Client: A phenylalanine sits in a loop beside acidic residues and a greasy stretch of helix, at my chosen site on the anti-sigma-factor antagonist from Conexibacter woesei.

The target is: MRADHGYHLFSADVRLGTGGHVVTLAGELDLAGVTALDTCIARLSPRADELVLDFGELRFIDANGLHAIASAAGRVAAGGGSLTISSPRPACRRLLDLVGFDRIVAVRP

My starting nanobody is: QVQLQESGGGLVQAGGSLRLSCAASGTSFNGFPMGWYRQAPGKERELVASILIGGLTNYADSVKGRFTISRDNAKNTVYLQMNSLKPEDTAVYYCAVIVLSRGRIDNVRRYWGQGTQVTVSS

Consultant: All structures and binding outcomes here are computed, not measured. Numbering runs sequentially along each chain, without an antibody scheme.

Client: What happens with p.Asn58Asp and p.Tyr59Asp in the binder's CDR2?

Consultant: Asn58 hydrogen-bonds to the backbone of target Val99 and Gly100 and rests against Arg103 and Ile104; Tyr59 grazes that arginine. The calculation strongly disfavors the mutant. No reliable pose emerges, perhaps because aspartate cannot donate hydrogen bonds and is costly to bury.

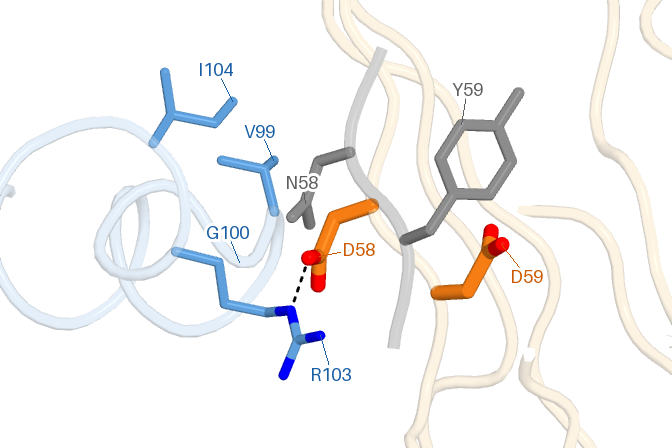
Changes p.Asn58Asp and p.Tyr59Asp, old side chains gray and new orange, with target Val99, Gly100, Arg103 and Ile104 in blue. Dashes in these pictures mark polar contacts in a single prediction; the text follows the consensus of the predictions, so the two can differ.

Client: And p.Ile98Leu with p.Arg102Asn, in CDR3?

Consultant: Ile98 contacts target Leu98. Arg102 forms salt bridges with target Glu28 and Asp30 and lies against that loop phenylalanine, Phe60. This pair comes out far behind in the prediction and cannot be placed confidently. The lost charge pairing is a plausible cause.

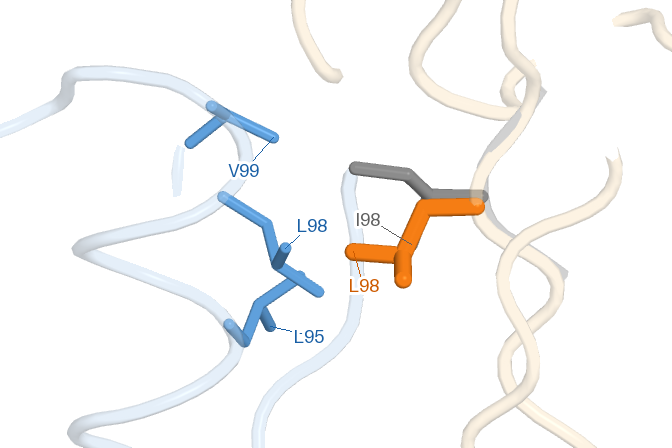
Change p.Ile98Leu, overlaid on the earlier pose, near target Leu95, Leu98 and Val99.

Client: How about p.Leu52Gln with p.Val108Ala?

Consultant: Leu52 in CDR2 meets target Val99 and Phe101. Val108 in CDR3 touches target Leu95, and its backbone hydrogen-bonds to target Arg94. The changes are predicted to diminish binding greatly. The pose is uncertain, possibly because both remove hydrophobic surface.

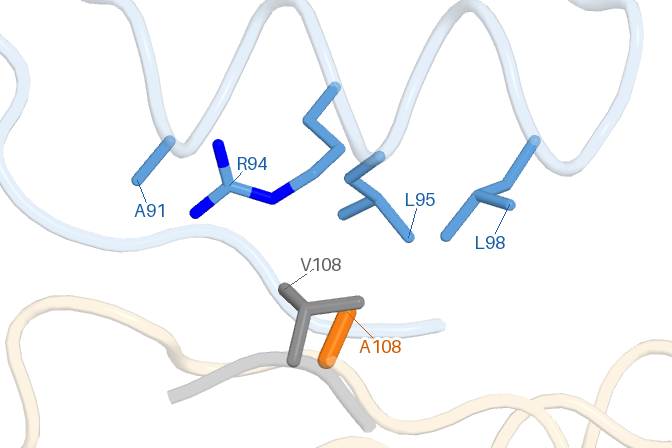
Change p.Val108Ala beside target Ala91, Arg94, Leu95 and Leu98.

Client: What of p.Gly54Leu in CDR2 with p.Ser101Arg in CDR3?

Consultant: The originals only brush target His67 and Phe60, respectively. The mutant is expected to be a weaker binder. It has no dependable pose, and such light contacts do not explain why.

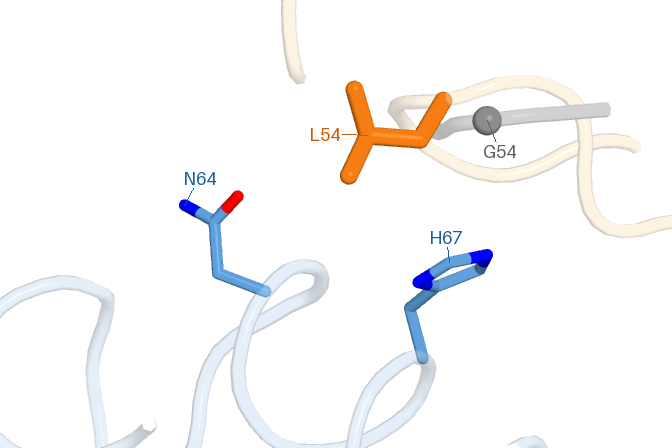
Change p.Gly54Leu near target Asn64 and His67.

Client: And p.Asn58Ile alone?

Consultant: That gives up the hydrogen bonds to the backbone of target Val99 and Gly100. It is strongly favored by the calculation and becomes the best design so far. Ile58 nestles against target Val99, Gly100, Phe101, Arg103 and Ile104, suggesting that this patch rewards nonpolar packing over hydrogen bonding. Binder Leu52, Leu56 and Val108 gain packing against target Leu66, His67 and Arg94, respectively, while framework Leu47 leaves target Val99.

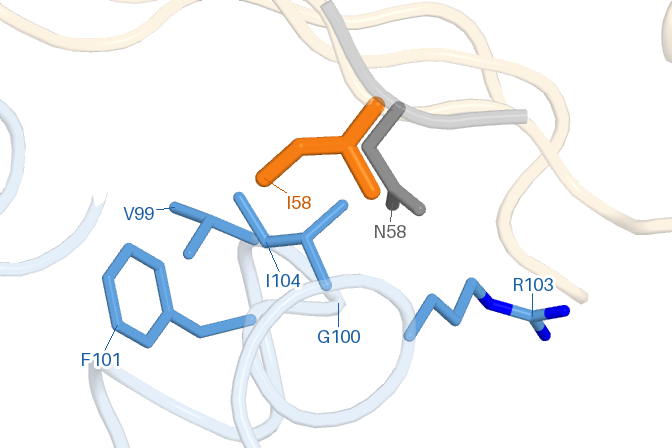
Change p.Asn58Ile among target Val99, Gly100, Phe101, Arg103 and Ile104.

Client: Keeping Ile58, what do p.Leu52Arg and p.Tyr59Asp do?

Consultant: Leu52 now lies against target Leu66 and Val99, and Tyr59 still skims target Arg103. The pair is computed to be very unfavorable. No convincing pose remains, plausibly because arginine brings charge into a greasy patch, though Asp59 may contribute.

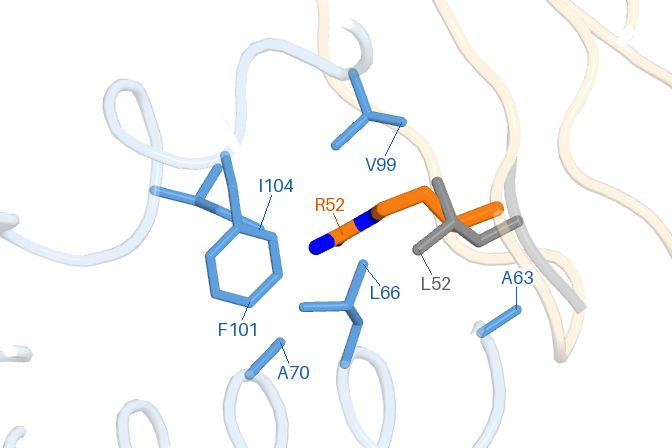
Change p.Leu52Arg, overlaid on the earlier pose, near target Leu66, Val99 and Phe101.

Client: What about p.Leu56Met in CDR2?

Consultant: Leu56 sits against target His67, Ala70 and Ile104, all in helices. Methionine comes out behind in the prediction. It touches the same residues, so its greater flexibility may be the cost.

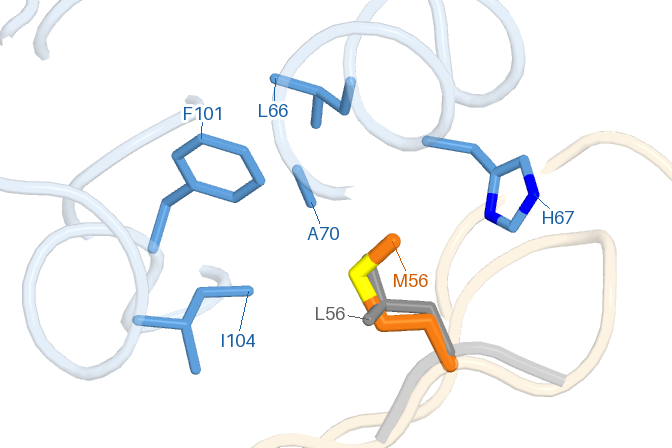
Change p.Leu56Met beside target His67, Ala70 and Ile104.

Client: And p.Leu56Phe with p.Gly31Ile?

Consultant: Leu56 has those same partners, while Gly31 in CDR1 hardly reaches target Ala63. A much weaker binder is expected. Ile31 stays peripheral, Phe56 loses target His67, and binder Val108 stops packing against target Arg94. The ring may fit poorly, but its effect is not isolated.

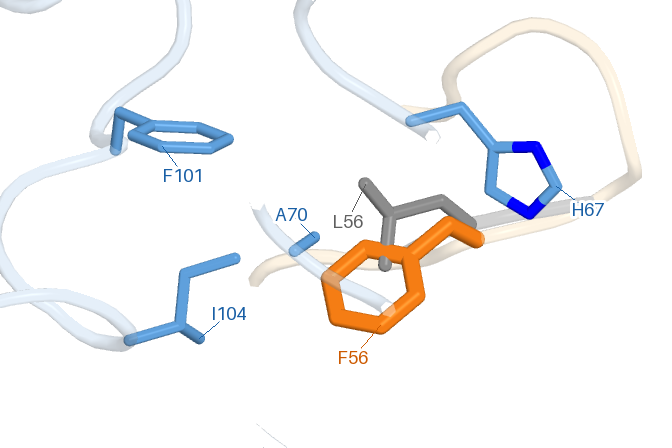
Change p.Leu56Phe with target His67, Ala70, Phe101 and Ile104.

Client: How does p.Val108Leu fare?

Consultant: Val108 contacts target Ala91, Arg94 and Leu95, with its backbone bonded to the arginine. The calculation disfavors the change. Leucine reaches target Leu98 but loses Ala91 and the hydrogen bond, as though its length displaces the binder's backbone.

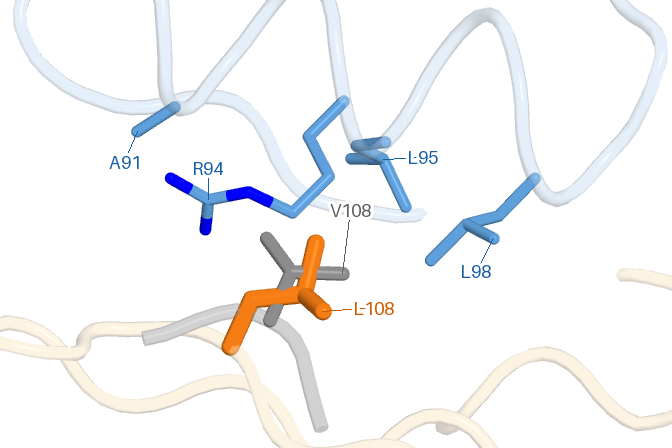
Change p.Val108Leu against target Ala91, Arg94, Leu95 and Leu98.

Client: What about p.Ile98Val with p.Arg110Lys?

Consultant: Both original CDR3 residues lean on target Leu98. The pair is predicted to diminish binding sharply. Both replacements keep that contact, although binder Val108 loses its packing with target Arg94. The contacts hardly explain so large an effect.

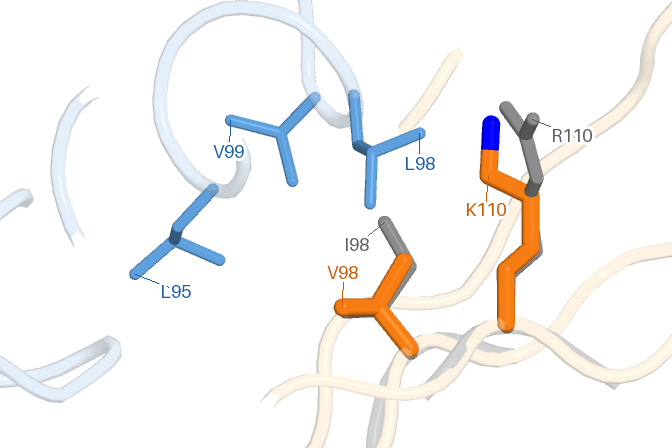
Changes p.Ile98Val and p.Arg110Lys near target Leu95, Leu98 and Val99.

Client: And p.Ile58Asn with p.Arg102Phe?

Consultant: Ile58 covers the patch around target Phe101, while Arg102 engages target Glu28, Asp30 and Phe60. The mutant comes out far behind in the prediction, without a trustworthy pose. Undoing the earlier gain and removing the salt bridges probably both matter.

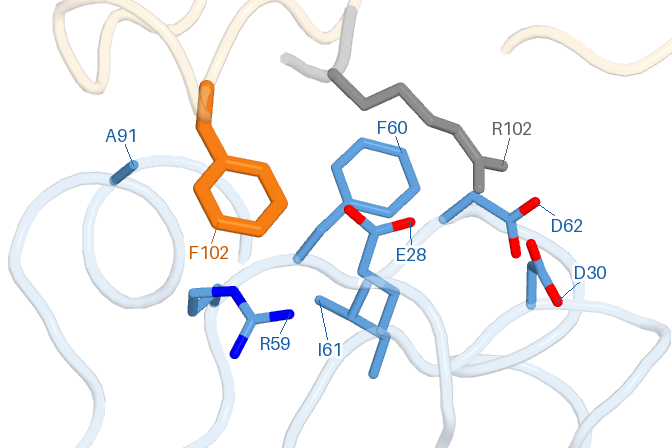
Change p.Arg102Phe, overlaid on the earlier pose, near target Glu28, Asp30 and Phe60.

Client: What does p.Arg102Tyr do by itself?

Consultant: It replaces the arginine facing those same target acids and Phe60, and is computed to be highly unfavorable. Tyrosine finds no lasting contact, and binder Val108 again loses packing with target Arg94. A neutral ring apparently cannot stand in for the positive charge.

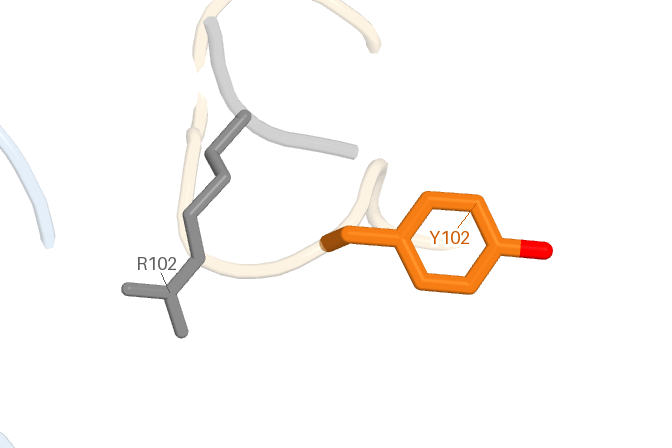
Change p.Arg102Tyr, with the old binder overlaid on the new pose and no target residue near enough to draw.

Client: And p.Ile98Phe?

Consultant: Binder Ile98 rests on target Leu98. Phenylalanine is heavily disfavored by the calculation, even though it keeps that contact and adds target Val99. Crowding is possible, but the contacts do not establish it.

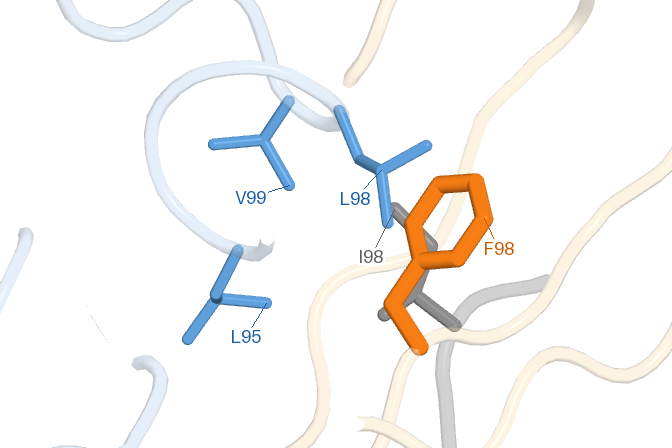
Change p.Ile98Phe beside target Leu95, Leu98 and Val99.

Client: How about p.Leu100Ile with p.Ile105Asp, in CDR3?

Consultant: Leu100 touches target Phe60, Asp62 and Leu95; Ile105 has no consistent partner. Together the changes are predicted to boost binding, and both join the best design so far. Contacts stay the same, leaving the cause open: Ile100 might fit better, or Asp105 might suit a position facing solvent.

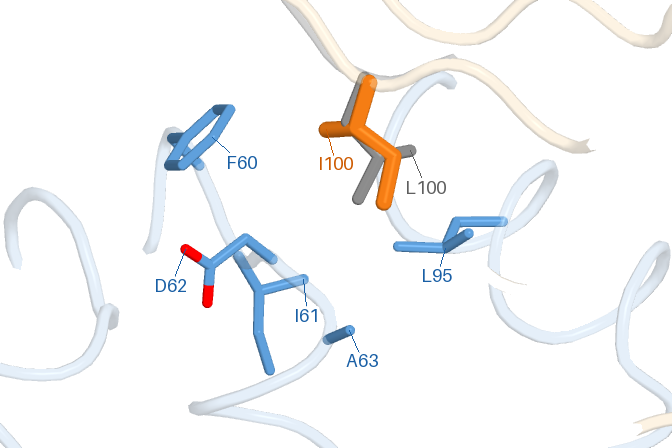
Change p.Leu100Ile among target Phe60, Asp62 and Leu95.

Client: From there, what about p.Arg102Gly?

Consultant: Arg102 still pairs with target Glu28 and Asp30 and lies along Phe60. This mutant is expected to be a weaker binder. Glycine merely grazes the target's Phe60, and the missing salt bridges again seem responsible.

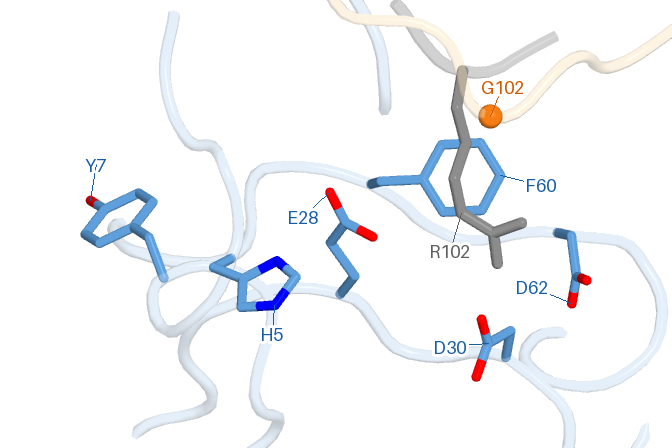
Change p.Arg102Gly near target Glu28, Asp30 and Phe60.

Client: And p.Ser50Thr with p.Arg110Glu?

Consultant: Ser50 in CDR2 touches target Val99 and hydrogen-bonds to its backbone, while Arg110 meets target Leu98. The pair comes out ahead in the prediction and is carried forward. Those contacts persist, and Glu110 adds a salt bridge to target Arg94. Turning like charges into opposite ones plausibly helps, although threonine's extra methyl could too.

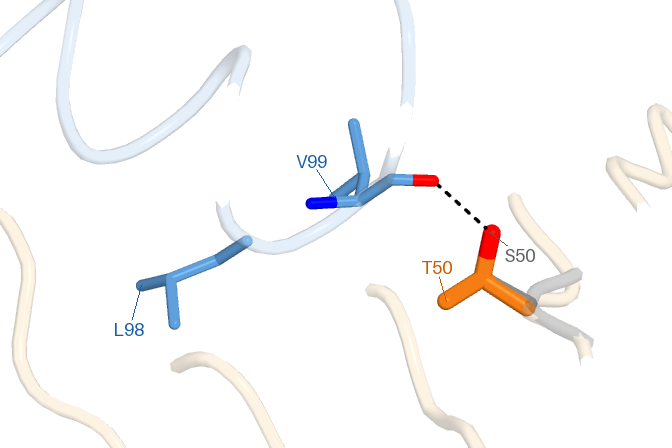
Change p.Ser50Thr beside target Leu98 and Val99.

Client: What of p.Ile53Pro with p.Gly54Leu, in CDR2?

Consultant: Ile53 contacts target Ala63 and Asn64, and Gly54 skims target His67. Predicted binding is about unchanged, so neither change is kept. Pro53 retains only Ala63, while Leu54 takes over the His67 contact from binder Leu56. The gains and losses may cancel.

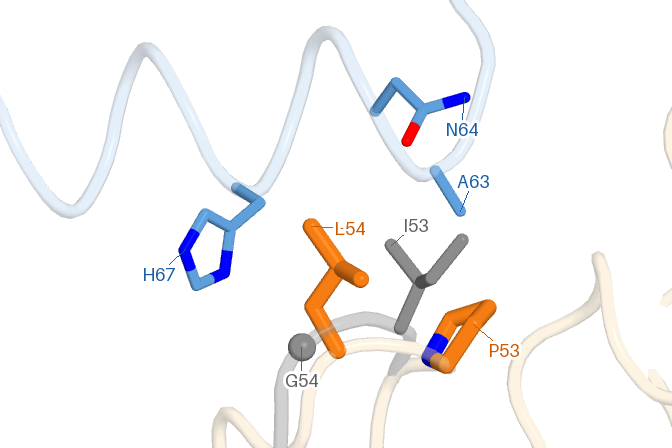
Changes p.Ile53Pro and p.Gly54Leu near target Ala63, Asn64 and His67.

Client: Which design is best overall?

Consultant: The one carrying p.Ser50Thr, p.Asn58Ile, p.Leu100Ile, p.Ile105Asp and p.Arg110Glu. It comes out far ahead of the start in the prediction, with a confidently modelled interface.

Its sequence is: QVQLQESGGGLVQAGGSLRLSCAASGTSFNGFPMGWYRQAPGKERELVATILIGGLTIYADSVKGRFTISRDNAKNTVYLQMNSLKPEDTAVYYCAVIVISRGRDDNVREYWGQGTQVTVSS

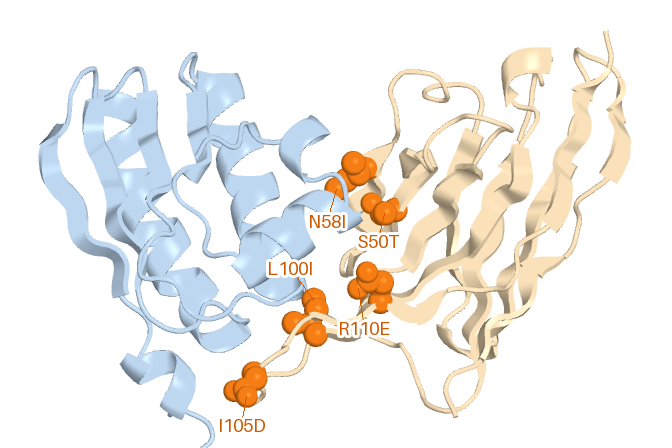
The final complex, target pale blue and binder pale orange, with side chains that differ from the start as orange spheres.

Client: So what does this target want from a binder?

Consultant: The predictions favor a close-fitting aliphatic center flanked by complementary charges. In CDR2, Ile58 on the patch around target Phe101 is the clearest single gain. Binder Leu52 and Leu56 cover the helical surface nearby, while Thr50 and framework Tyr37 hydrogen-bond to the target backbone. In CDR3, Ile98, Ile100 and Val108 cover target Leu98, Phe60 and Leu95.

For charges, they favor binder Arg102 against target Glu28 and Asp30, and acids facing target Arg94, where binder Asp106 and Glu110 both form salt bridges in the final model. Thr50, Ile100, Asp105 and Glu110 are supported only as paired changes.

They argue against replacing binder Arg102, against longer or bulkier side chains at binder positions 56, 98 and 108, and, from paired changes, against polar ones at 52 or a charge at 58. Even a conservative swap that keeps its contacts can lower predicted binding.